# Mutating a nanobody against a Lactobacillus recombinase

The target is a DDE-type integrase/transposase/recombinase from Lactobacillus, possibly just one domain.

Target sequence: VGKVADNLLQQHFDEERPYHVLHTDITEYALTNGKKVYISPVADEASLEIPACTASYSPDMELVLGMLDELETKLPAYSHPVIHSDQGSQYQSPTYQARLKEMELVQSMS

Starting nanobody, numbered sequentially along the chain: QVQLQESGGGLVQAGGSLRLSCAASGSIASVKAAGWYRQAPGKQREFVAISYGEREFYAGSVKGRFTISRDNAKNTVYLQMNSLEPEDTAVYYCNVERGSTDYWGQGTQVTVSA

Computed backbone of the complex, before any changes:
Amino acid sequence: VGKVADNLLQQHFDEERPYHVLHTDITEYALTNGKKVYISPVADEASLEIPACTASYSPDMELVLGMLDELETKLPAYSHPVIHSDQGSQYQSPTYQARLKEMELVQSMS
Amino acid sequence: QVQLQESGGGLVQAGGSLRLSCAASGSIASVKAAGWYRQAPGKQREFVAISYGEREFYAGSVKGRFTISRDNAKNTVYLQMNSLEPEDTAVYYCNVERGSTDYWGQGTQVTVSA
């Protein structure tokens, strides 16, 4: 189990400024053929836009790193949003956390 | 269980180069995530470079100067450090992630003198 980040939101936020607080999770859908699909969106709290969303048959690190790659192309210049998630194992990974630091994002977890 | 051993650290003048090696005791061919971190005295450990699959991530302070690579046949991860600065002085640690478990080496000291 990796490192858990502080909860920077602490139920205080209705953030109105775009690209200051982002939310992300992994959602699972069962397909009719018995396979499962995993979706990793990231949503901007203020605008409710979803600047990035990836899908995979595996809930591995590639799913969330791919989402971050897409997000990077959409972030405003010099933006340093908080990205909030649950304590899922992908978000506790040193690789995920290093990628966030490379992107200058601030991690928050429930 | 993977055991990691760093080597290649030492004393170097500013502007110089070093190549760190991280030898693994078990196969790392199936391990997608490997990386280097560093800790200077009185500071928290910080990421330096990570290789994940075909992706490479670098801390802003080292981008363009450091290069991570790996040789799965030799079970070794490398960090090529060029244009070293005194601010690069730290103990450098190798890390490998396997599943939800991460493994760390004992560290190798890098000291960059003015």

All structures and binding effects described here are computed, and none has been measured.

## Round 1

Q: In the binder's CDR2, Ile50 rests against target Thr95 and Ala98. What does p.Ile50Glu do?

A: It is predicted to diminish binding sharply. No reliable pose emerges, probably because burying a carboxylate against these uncharged helix residues is costly. The starting design remains the parent sequence.

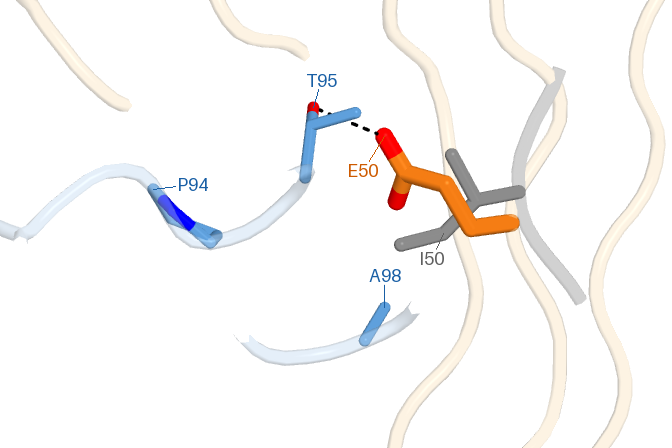
p.Ile50Glu beside target Pro94, Thr95 and Ala98, with the old side chain gray, the new one orange and target residues blue. In every panel, a dashed line is a polar contact in that particular model; the text follows the consensus of the predictions, so the two can differ.

## Round 2

Q: Binder Arg55 forms salt bridges with target Glu62 and Asp69, while Phe57 contacts the target's Leu65, Arg99 and Glu102. Binder Asn95 grazes target Pro94, and Asp102 lies against it. What follows from combining p.Arg55Phe, p.Phe57Glu, p.Asn95Glu and p.Asp102Val?

A: The predicted effect is strongly negative, with no dependable pose. Losing salt bridges and an aromatic ring may contribute, but no single mutation can be blamed.

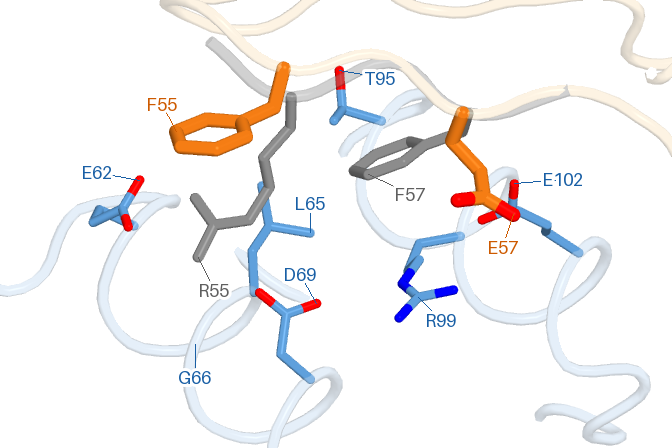
p.Phe57Glu and p.Arg55Phe overlaid on the parent's pose, near target Glu62, Leu65, Asp69 and Arg99.

## Round 3

Q: Glu97 in CDR3 touches target Pro94 and hydrogen-bonds to target Ser93 and Thr95, including the latter's backbone. How does p.Glu97Lys fare?

A: It is expected to reduce affinity greatly, and the model cannot place the binder confidently. Lysine cannot accept hydrogen bonds as glutamate does, which likely removes an anchor.

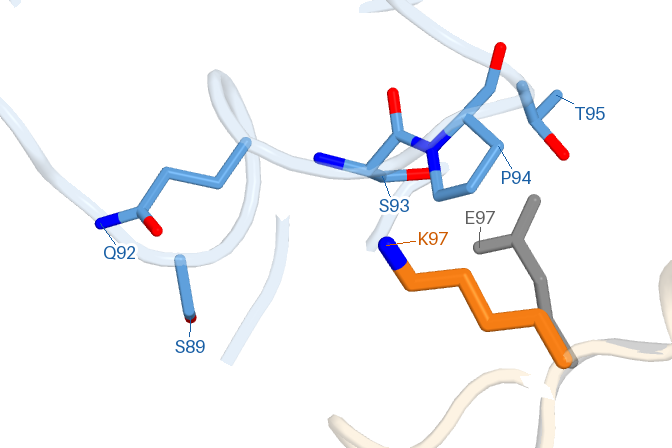
p.Glu97Lys overlaid on the parent's pose, near target Ser93, Pro94 and Thr95.

## Round 4

Q: Binder Asp102, in CDR3, lies against target Pro94. What about p.Asp102Val alone?

A: This mutation is expected to enhance affinity and enters the parent sequence. Valine keeps the same contact, and its nonpolar surface probably suits the proline ring better than a charge does.

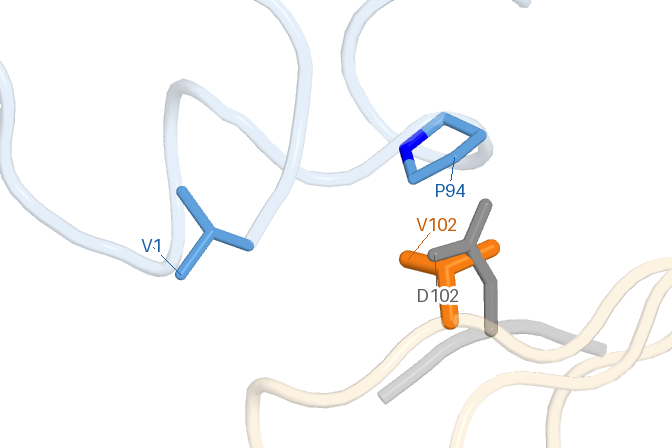
p.Asp102Val with target Val1 and Pro94.

## Round 5

Q: Binder Ile50 contacts target Thr95 and Ala98. What happens with p.Ile50Gln?

A: The predicted effect is positive, so Gln50 is carried forward. It keeps both contacts and reaches target Pro94, as do binder Tyr37 and Asn95. Glutamine resembles glutamate in shape, suggesting that charge was the problem in round 1.

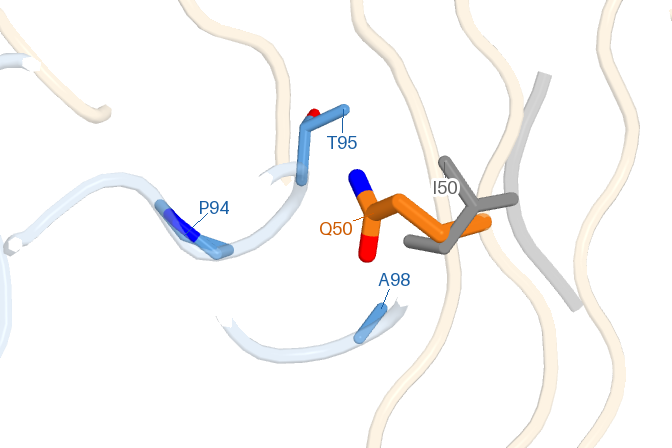
p.Ile50Gln with target Pro94, Thr95 and Ala98.

## Round 6

Q: Ser100 in CDR3 only brushes target Val1 and Ser89. Does p.Ser100Asn matter?

A: Predicted binding is essentially unchanged, and Ser100 stays. Asparagine hydrogen-bonds to target Ser89, but a bond at the interface's edge may merely replace one with water.

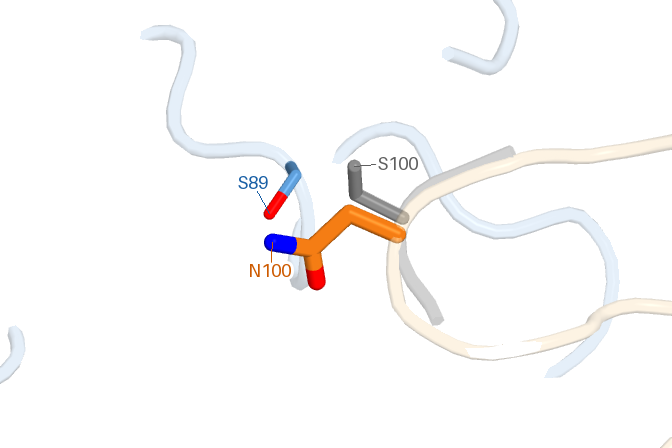
p.Ser100Asn with target Ser89.

## Round 7

Q: Binder Tyr52 covers target Met61, Glu62, Leu65 and Thr95. Binder Asn95 and Val102 meet target Pro94, while Ser100 makes only glancing contact. What comes of p.Tyr52Gly, p.Asn95Thr, p.Ser100Val and p.Val102Ala together?

A: The set is predicted to diminish binding severely and yields no trustworthy pose. Removing the tyrosine's broad contact is a plausible cause, though it is not tested alone.

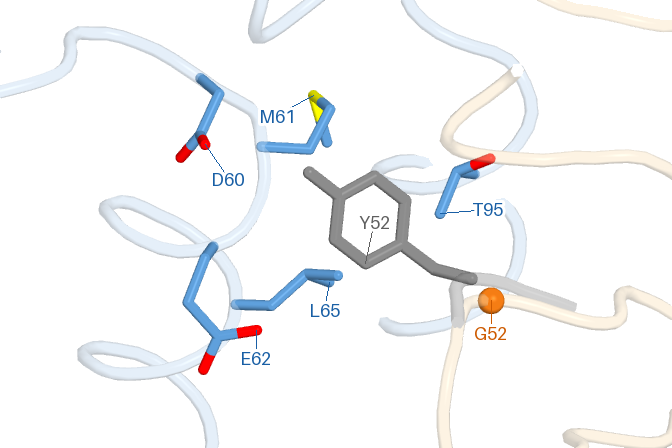
p.Tyr52Gly overlaid on the parent's pose, near target Met61, Glu62, Leu65 and Thr95.

## Round 8

Q: Binder Arg55 pairs with target Glu62 and Asp69, and Phe57 contacts the target's Leu65, Arg99 and Glu102. Binder Glu97 bonds to target Ser93 and Thr95, and Ser100 skims the target's Ser89. How do p.Arg55Val, p.Phe57Tyr, p.Glu97Gln and p.Ser100Glu fare together?

A: A large reduction in affinity is expected. Val55 has no lasting contact, Tyr57 misses target Leu65, and Gln97 keeps only the bond to target Ser93. Binder Glu100 rests on target Ser89, and Lys32 and Tyr52 engage the target's Glu62, apparently without offsetting the losses.

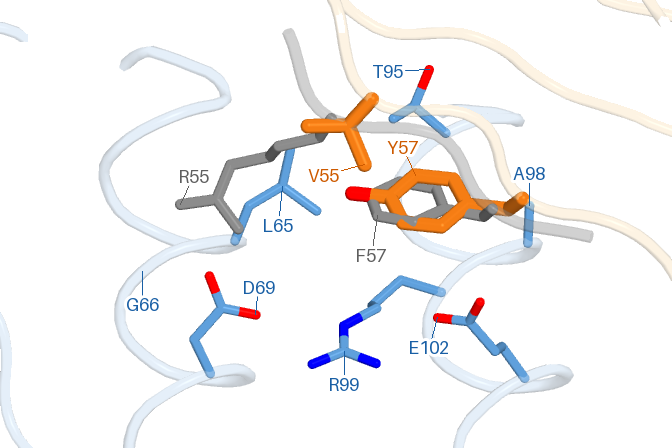
p.Phe57Tyr and p.Arg55Val with target Leu65, Asp69, Arg99 and Glu102.

## Round 9

Q: Besides its salt bridges to target Glu62 and Asp69, binder Arg55 leans on target Leu65. What does p.Arg55Asn do?

A: It is predicted to diminish binding. Asparagine makes no stable contact, probably lacking the reach, and binder Phe57 loses target Leu65. Binder Lys32 and Tyr52 again engage target Glu62, yet the parent sequence stays ahead.

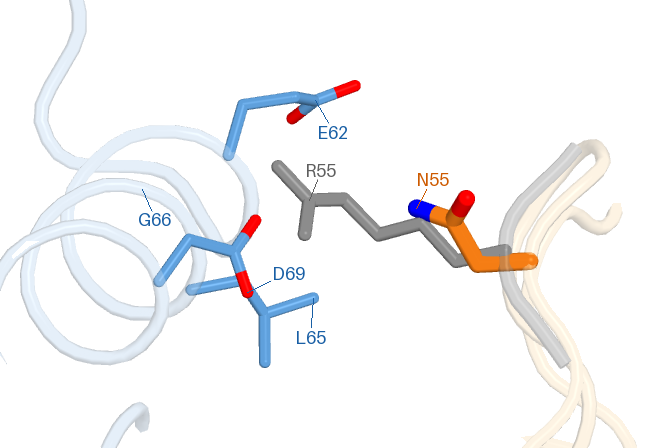
p.Arg55Asn with target Glu62, Leu65 and Asp69.

## Round 10

Q: Binder Val102 sits against target Pro94. What is the effect of p.Val102Asn?

A: The predicted effect is negative. Asparagine still touches the proline, but binder Tyr37, Gln50 and Asn95 lose it, although Gln50 gains a hydrogen bond to target Thr95. A short polar side chain seems a poor partner for this ring.

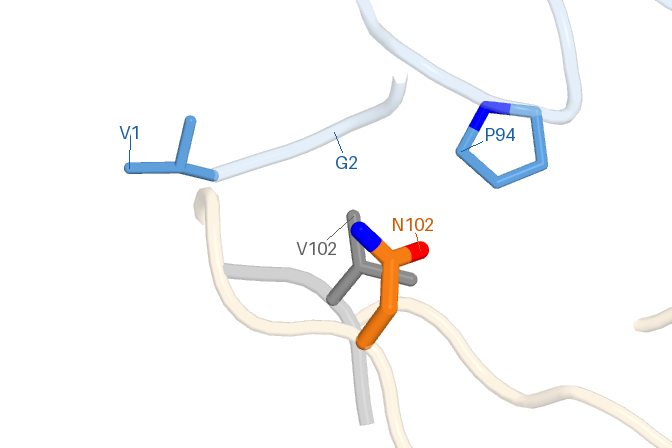
p.Val102Asn with target Val1, Gly2 and Pro94.

## Round 11

Q: Binder Gln50 spans target Pro94, Thr95 and Ala98. How does p.Gln50Asp compare?

A: It is expected to reduce affinity. Aspartate keeps target Ala98 and hydrogen-bonds to target Thr95, but both it and binder Trp104 lose the proline. Negative charge again appears unwelcome here.

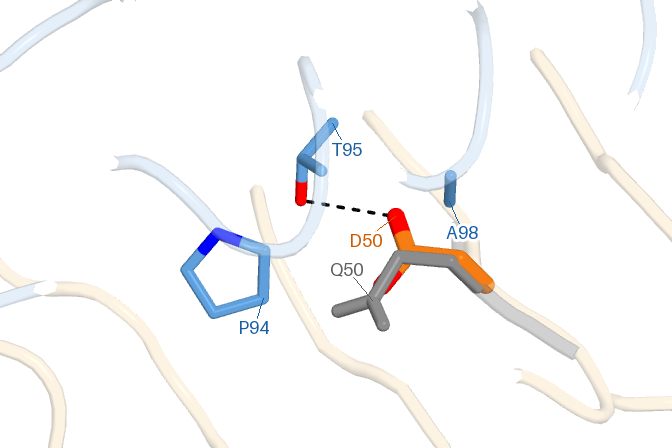
p.Gln50Asp with target Pro94, Thr95 and Ala98.

## Round 12

Q: Binder Ala33 grazes target Thr95, and Tyr52 covers the target's Met61, Glu62, Leu65 and Thr95. Binder Glu97 bonds to target Ser93 and Thr95, and Val102 meets the target's Pro94. What follows from p.Ala33Tyr, p.Tyr52Asn, p.Glu97His and p.Val102Ile?

A: Predicted binding falls steeply, with no convincing pose. Replacing two likely anchors, binder Tyr52 and Glu97, could explain this, but the effects cannot be separated.

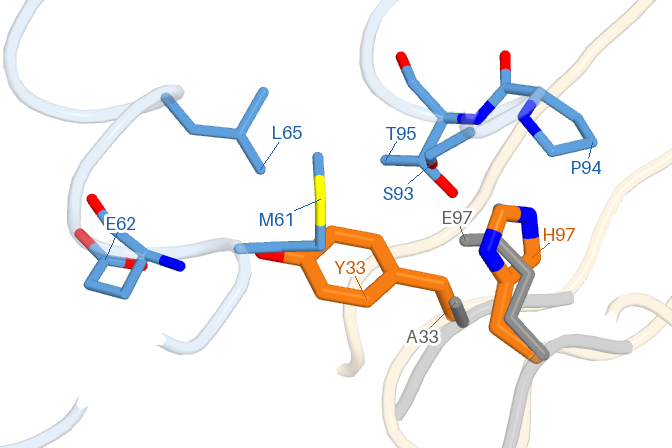
p.Glu97His and p.Ala33Tyr overlaid on the parent's pose, near target Ser93, Pro94 and Thr95.

## Round 13

Q: Binder Val31, Lys32 and Gly53 have no lasting target contacts, whereas Gln50 touches target Pro94, Thr95 and Ala98. What do p.Val31Ala, p.Lys32Tyr, p.Gln50Ile and p.Gly53Ser do together?

A: They are predicted to boost binding, and all four enter the parent sequence. The pose shifts: Tyr32 in CDR1 settles on target Met61 and Leu65, and Ile50 on target Ala98 and Arg99, while binder Ala31 and Ser53 make no steady contact.

Binder Tyr52 trades target Met61 and Glu62 for a hydrogen bond to target Asp69. Binder Ala33 gains target Thr95, and Phe47 leaves the target's Lys101. The new aromatic contact may help, but credit belongs to the whole set.

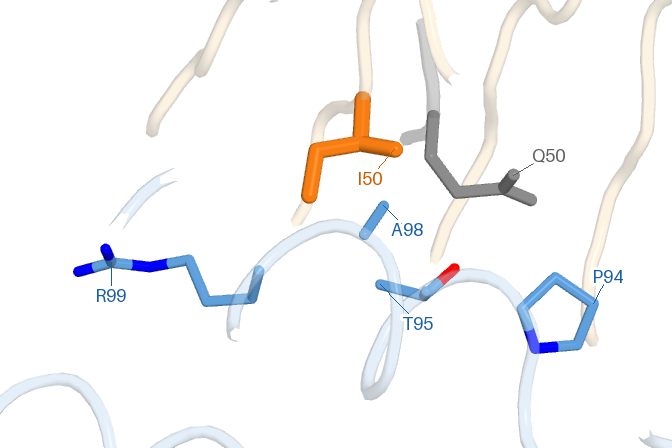
p.Gln50Ile with target Pro94, Thr95, Ala98 and Arg99.

## Round 14

Q: Binder Tyr32 rests on target Met61 and Leu65. What does p.Tyr32Trp change?

A: Little change in affinity is expected, so Tyr32 stays. Tryptophan adds target Thr95, and binder Phe47 regains target Lys101, but either ring probably covers the hydrophobic patch adequately.

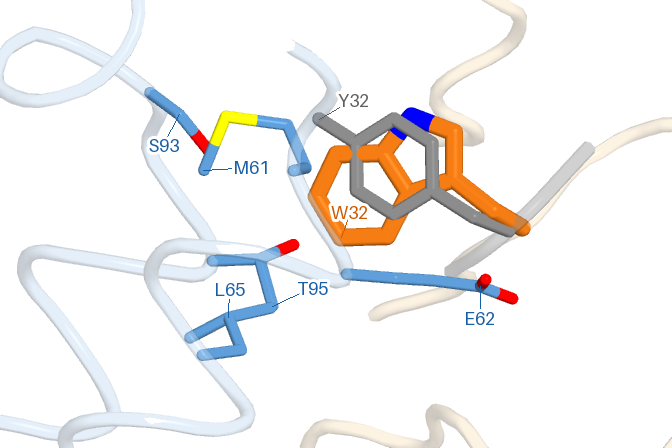
p.Tyr32Trp with target Met61, Leu65 and Thr95.

## Round 15

Q: Binder Tyr32 contacts target Met61 and Leu65, and Ala33 the target's Thr95. Binder Ile50 meets target Ala98 and Arg99, and Phe57 the target's Arg99 and Glu102. How do p.Tyr32Asp, p.Ala33Pro, p.Ile50Glu and p.Phe57Tyr fare?

A: The predicted effect is heavily negative, and no reliable pose is found. Binder Glu50 was already damaging alone in round 1, though the other mutations may contribute.

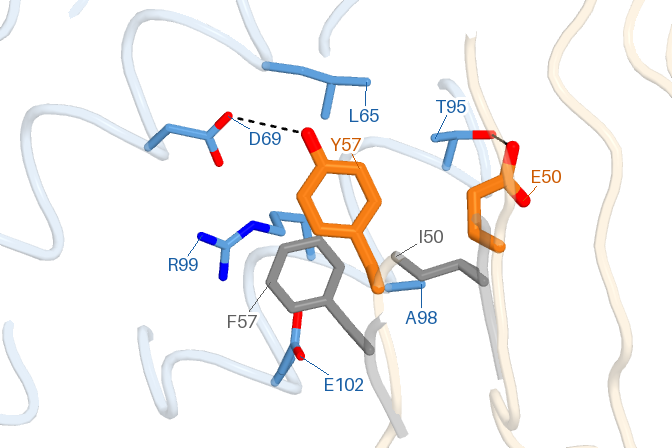
p.Phe57Tyr and p.Ile50Glu with target Ala98, Arg99 and Glu102.

## Round 16

Q: Binder Arg55 now forms salt bridges with target Asp69 and Glu72, close to the target's positively charged Arg99. What happens with p.Arg55His?

A: The predicted effect is about neutral, and Arg55 is retained. Histidine only brushes target Asp69. In this shifted pose, relief from repulsion may balance the lost salt bridges.

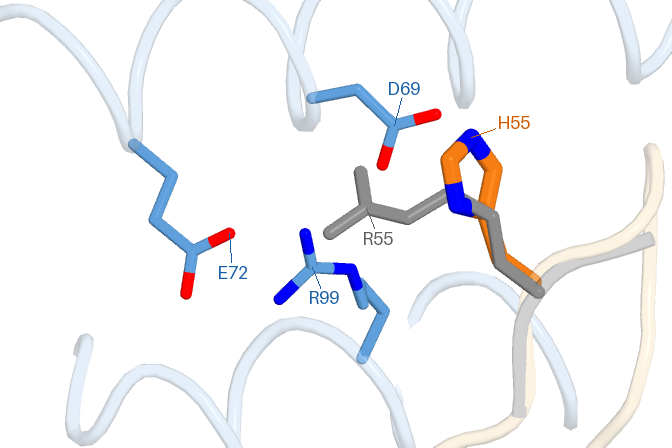
p.Arg55His with target Asp69, Glu72 and Arg99.

## Round 17

Q: Binder Tyr32 and Phe57 contact the target's Met61/Leu65 and Arg99/Glu102 pairs, respectively. Binder Tyr52 bonds to target Asp69 and Arg99, and Glu97 to the target's Ser93 and Thr95. What results from p.Tyr32Trp, p.Tyr52Gly, p.Phe57Tyr and p.Glu97Thr?

A: The combination is expected to reduce affinity drastically, leaving no credible pose. Binder Trp32 was tolerated alone, so suspicion falls on the other three.

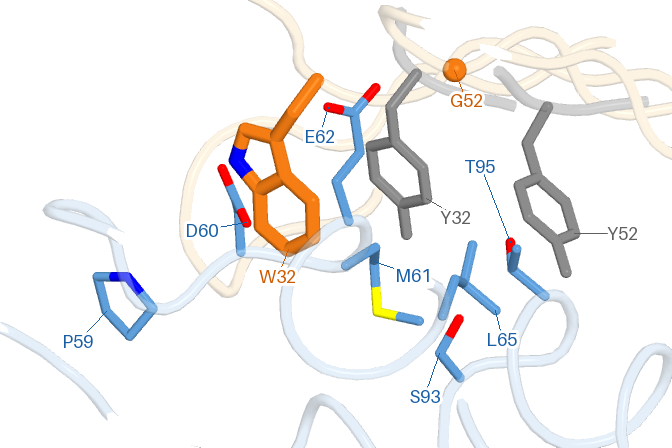
p.Tyr32Trp and p.Tyr52Gly with target Met61, Glu62, Leu65 and Thr95.

## Round 18

Q: Binder Val102 contacts target Pro94. How does p.Val102Arg fare?

A: Predicted binding stays about level, and Val102 is kept. Arginine lies along target Ser93 and Pro94 and hydrogen-bonds to target Ser89, while binder Phe47 regains target Lys101. Its long hydrocarbon stem may substitute for valine in a way aspartate and asparagine cannot.

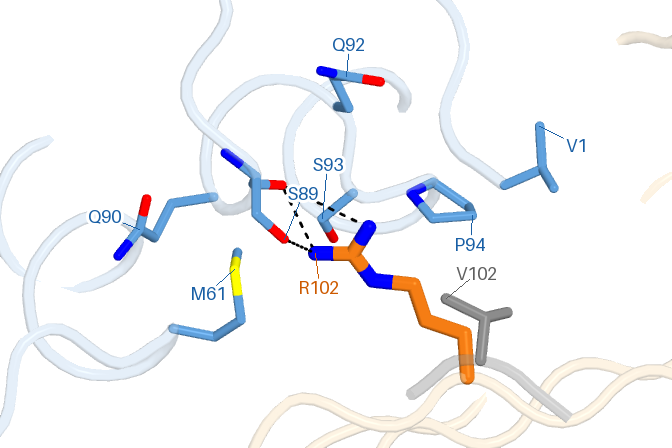
p.Val102Arg with target Ser89, Ser93 and Pro94.

## What the predictions favor

The best design comes from round 13 and is predicted to bind far better than the start, with a confidently modelled interface. It carries p.Val31Ala, p.Lys32Tyr, p.Gly53Ser and p.Asp102Val, with position 50 back at isoleucine.

Final sequence: QVQLQESGGGLVQAGGSLRLSCAASGSIASAYAAGWYRQAPGKQREFVAISYSEREFYAGSVKGRFTISRDNAKNTVYLQMNSLEPEDTAVYYCNVERGSTVYWGQGTQVTVSA

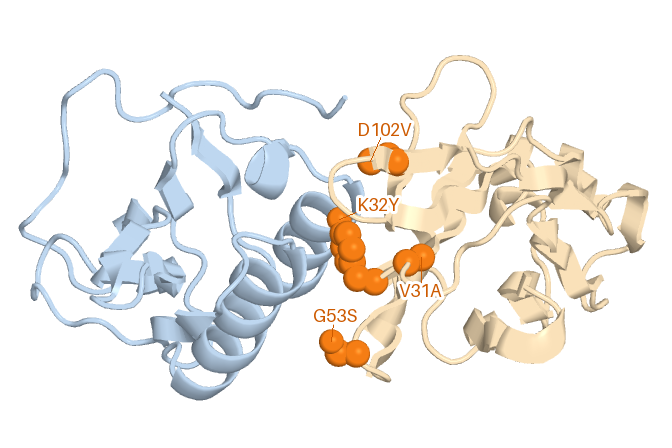
The final complex, with the target pale blue, the binder pale orange and side chains that differ from the start as orange spheres.

The predictions favor covering target Pro94 with nonpolar surface, supplied by binder Val102, Tyr37 and Trp104. Binder Glu97 supplies hydrogen-bond acceptors for target Ser93 and Thr95, and position 50 suits uncharged isoleucine or glutamine beside target Ala98.

Aromatic rings carry much of the rest: binder Tyr32 or Trp32 on target Met61 and Leu65, Tyr52 bonding to the target's Asp69 and Arg99, and Phe47 and Phe57 near the target's Glu102. Binder position 55 accepts arginine or, in the final pose, histidine.

In the binder, the predictions disfavor acids at 50, lysine at 97, short polar residues at 102 and, in the earlier pose, asparagine at 55. Replacing Tyr52 also looks risky, although it was only tried alongside other mutations.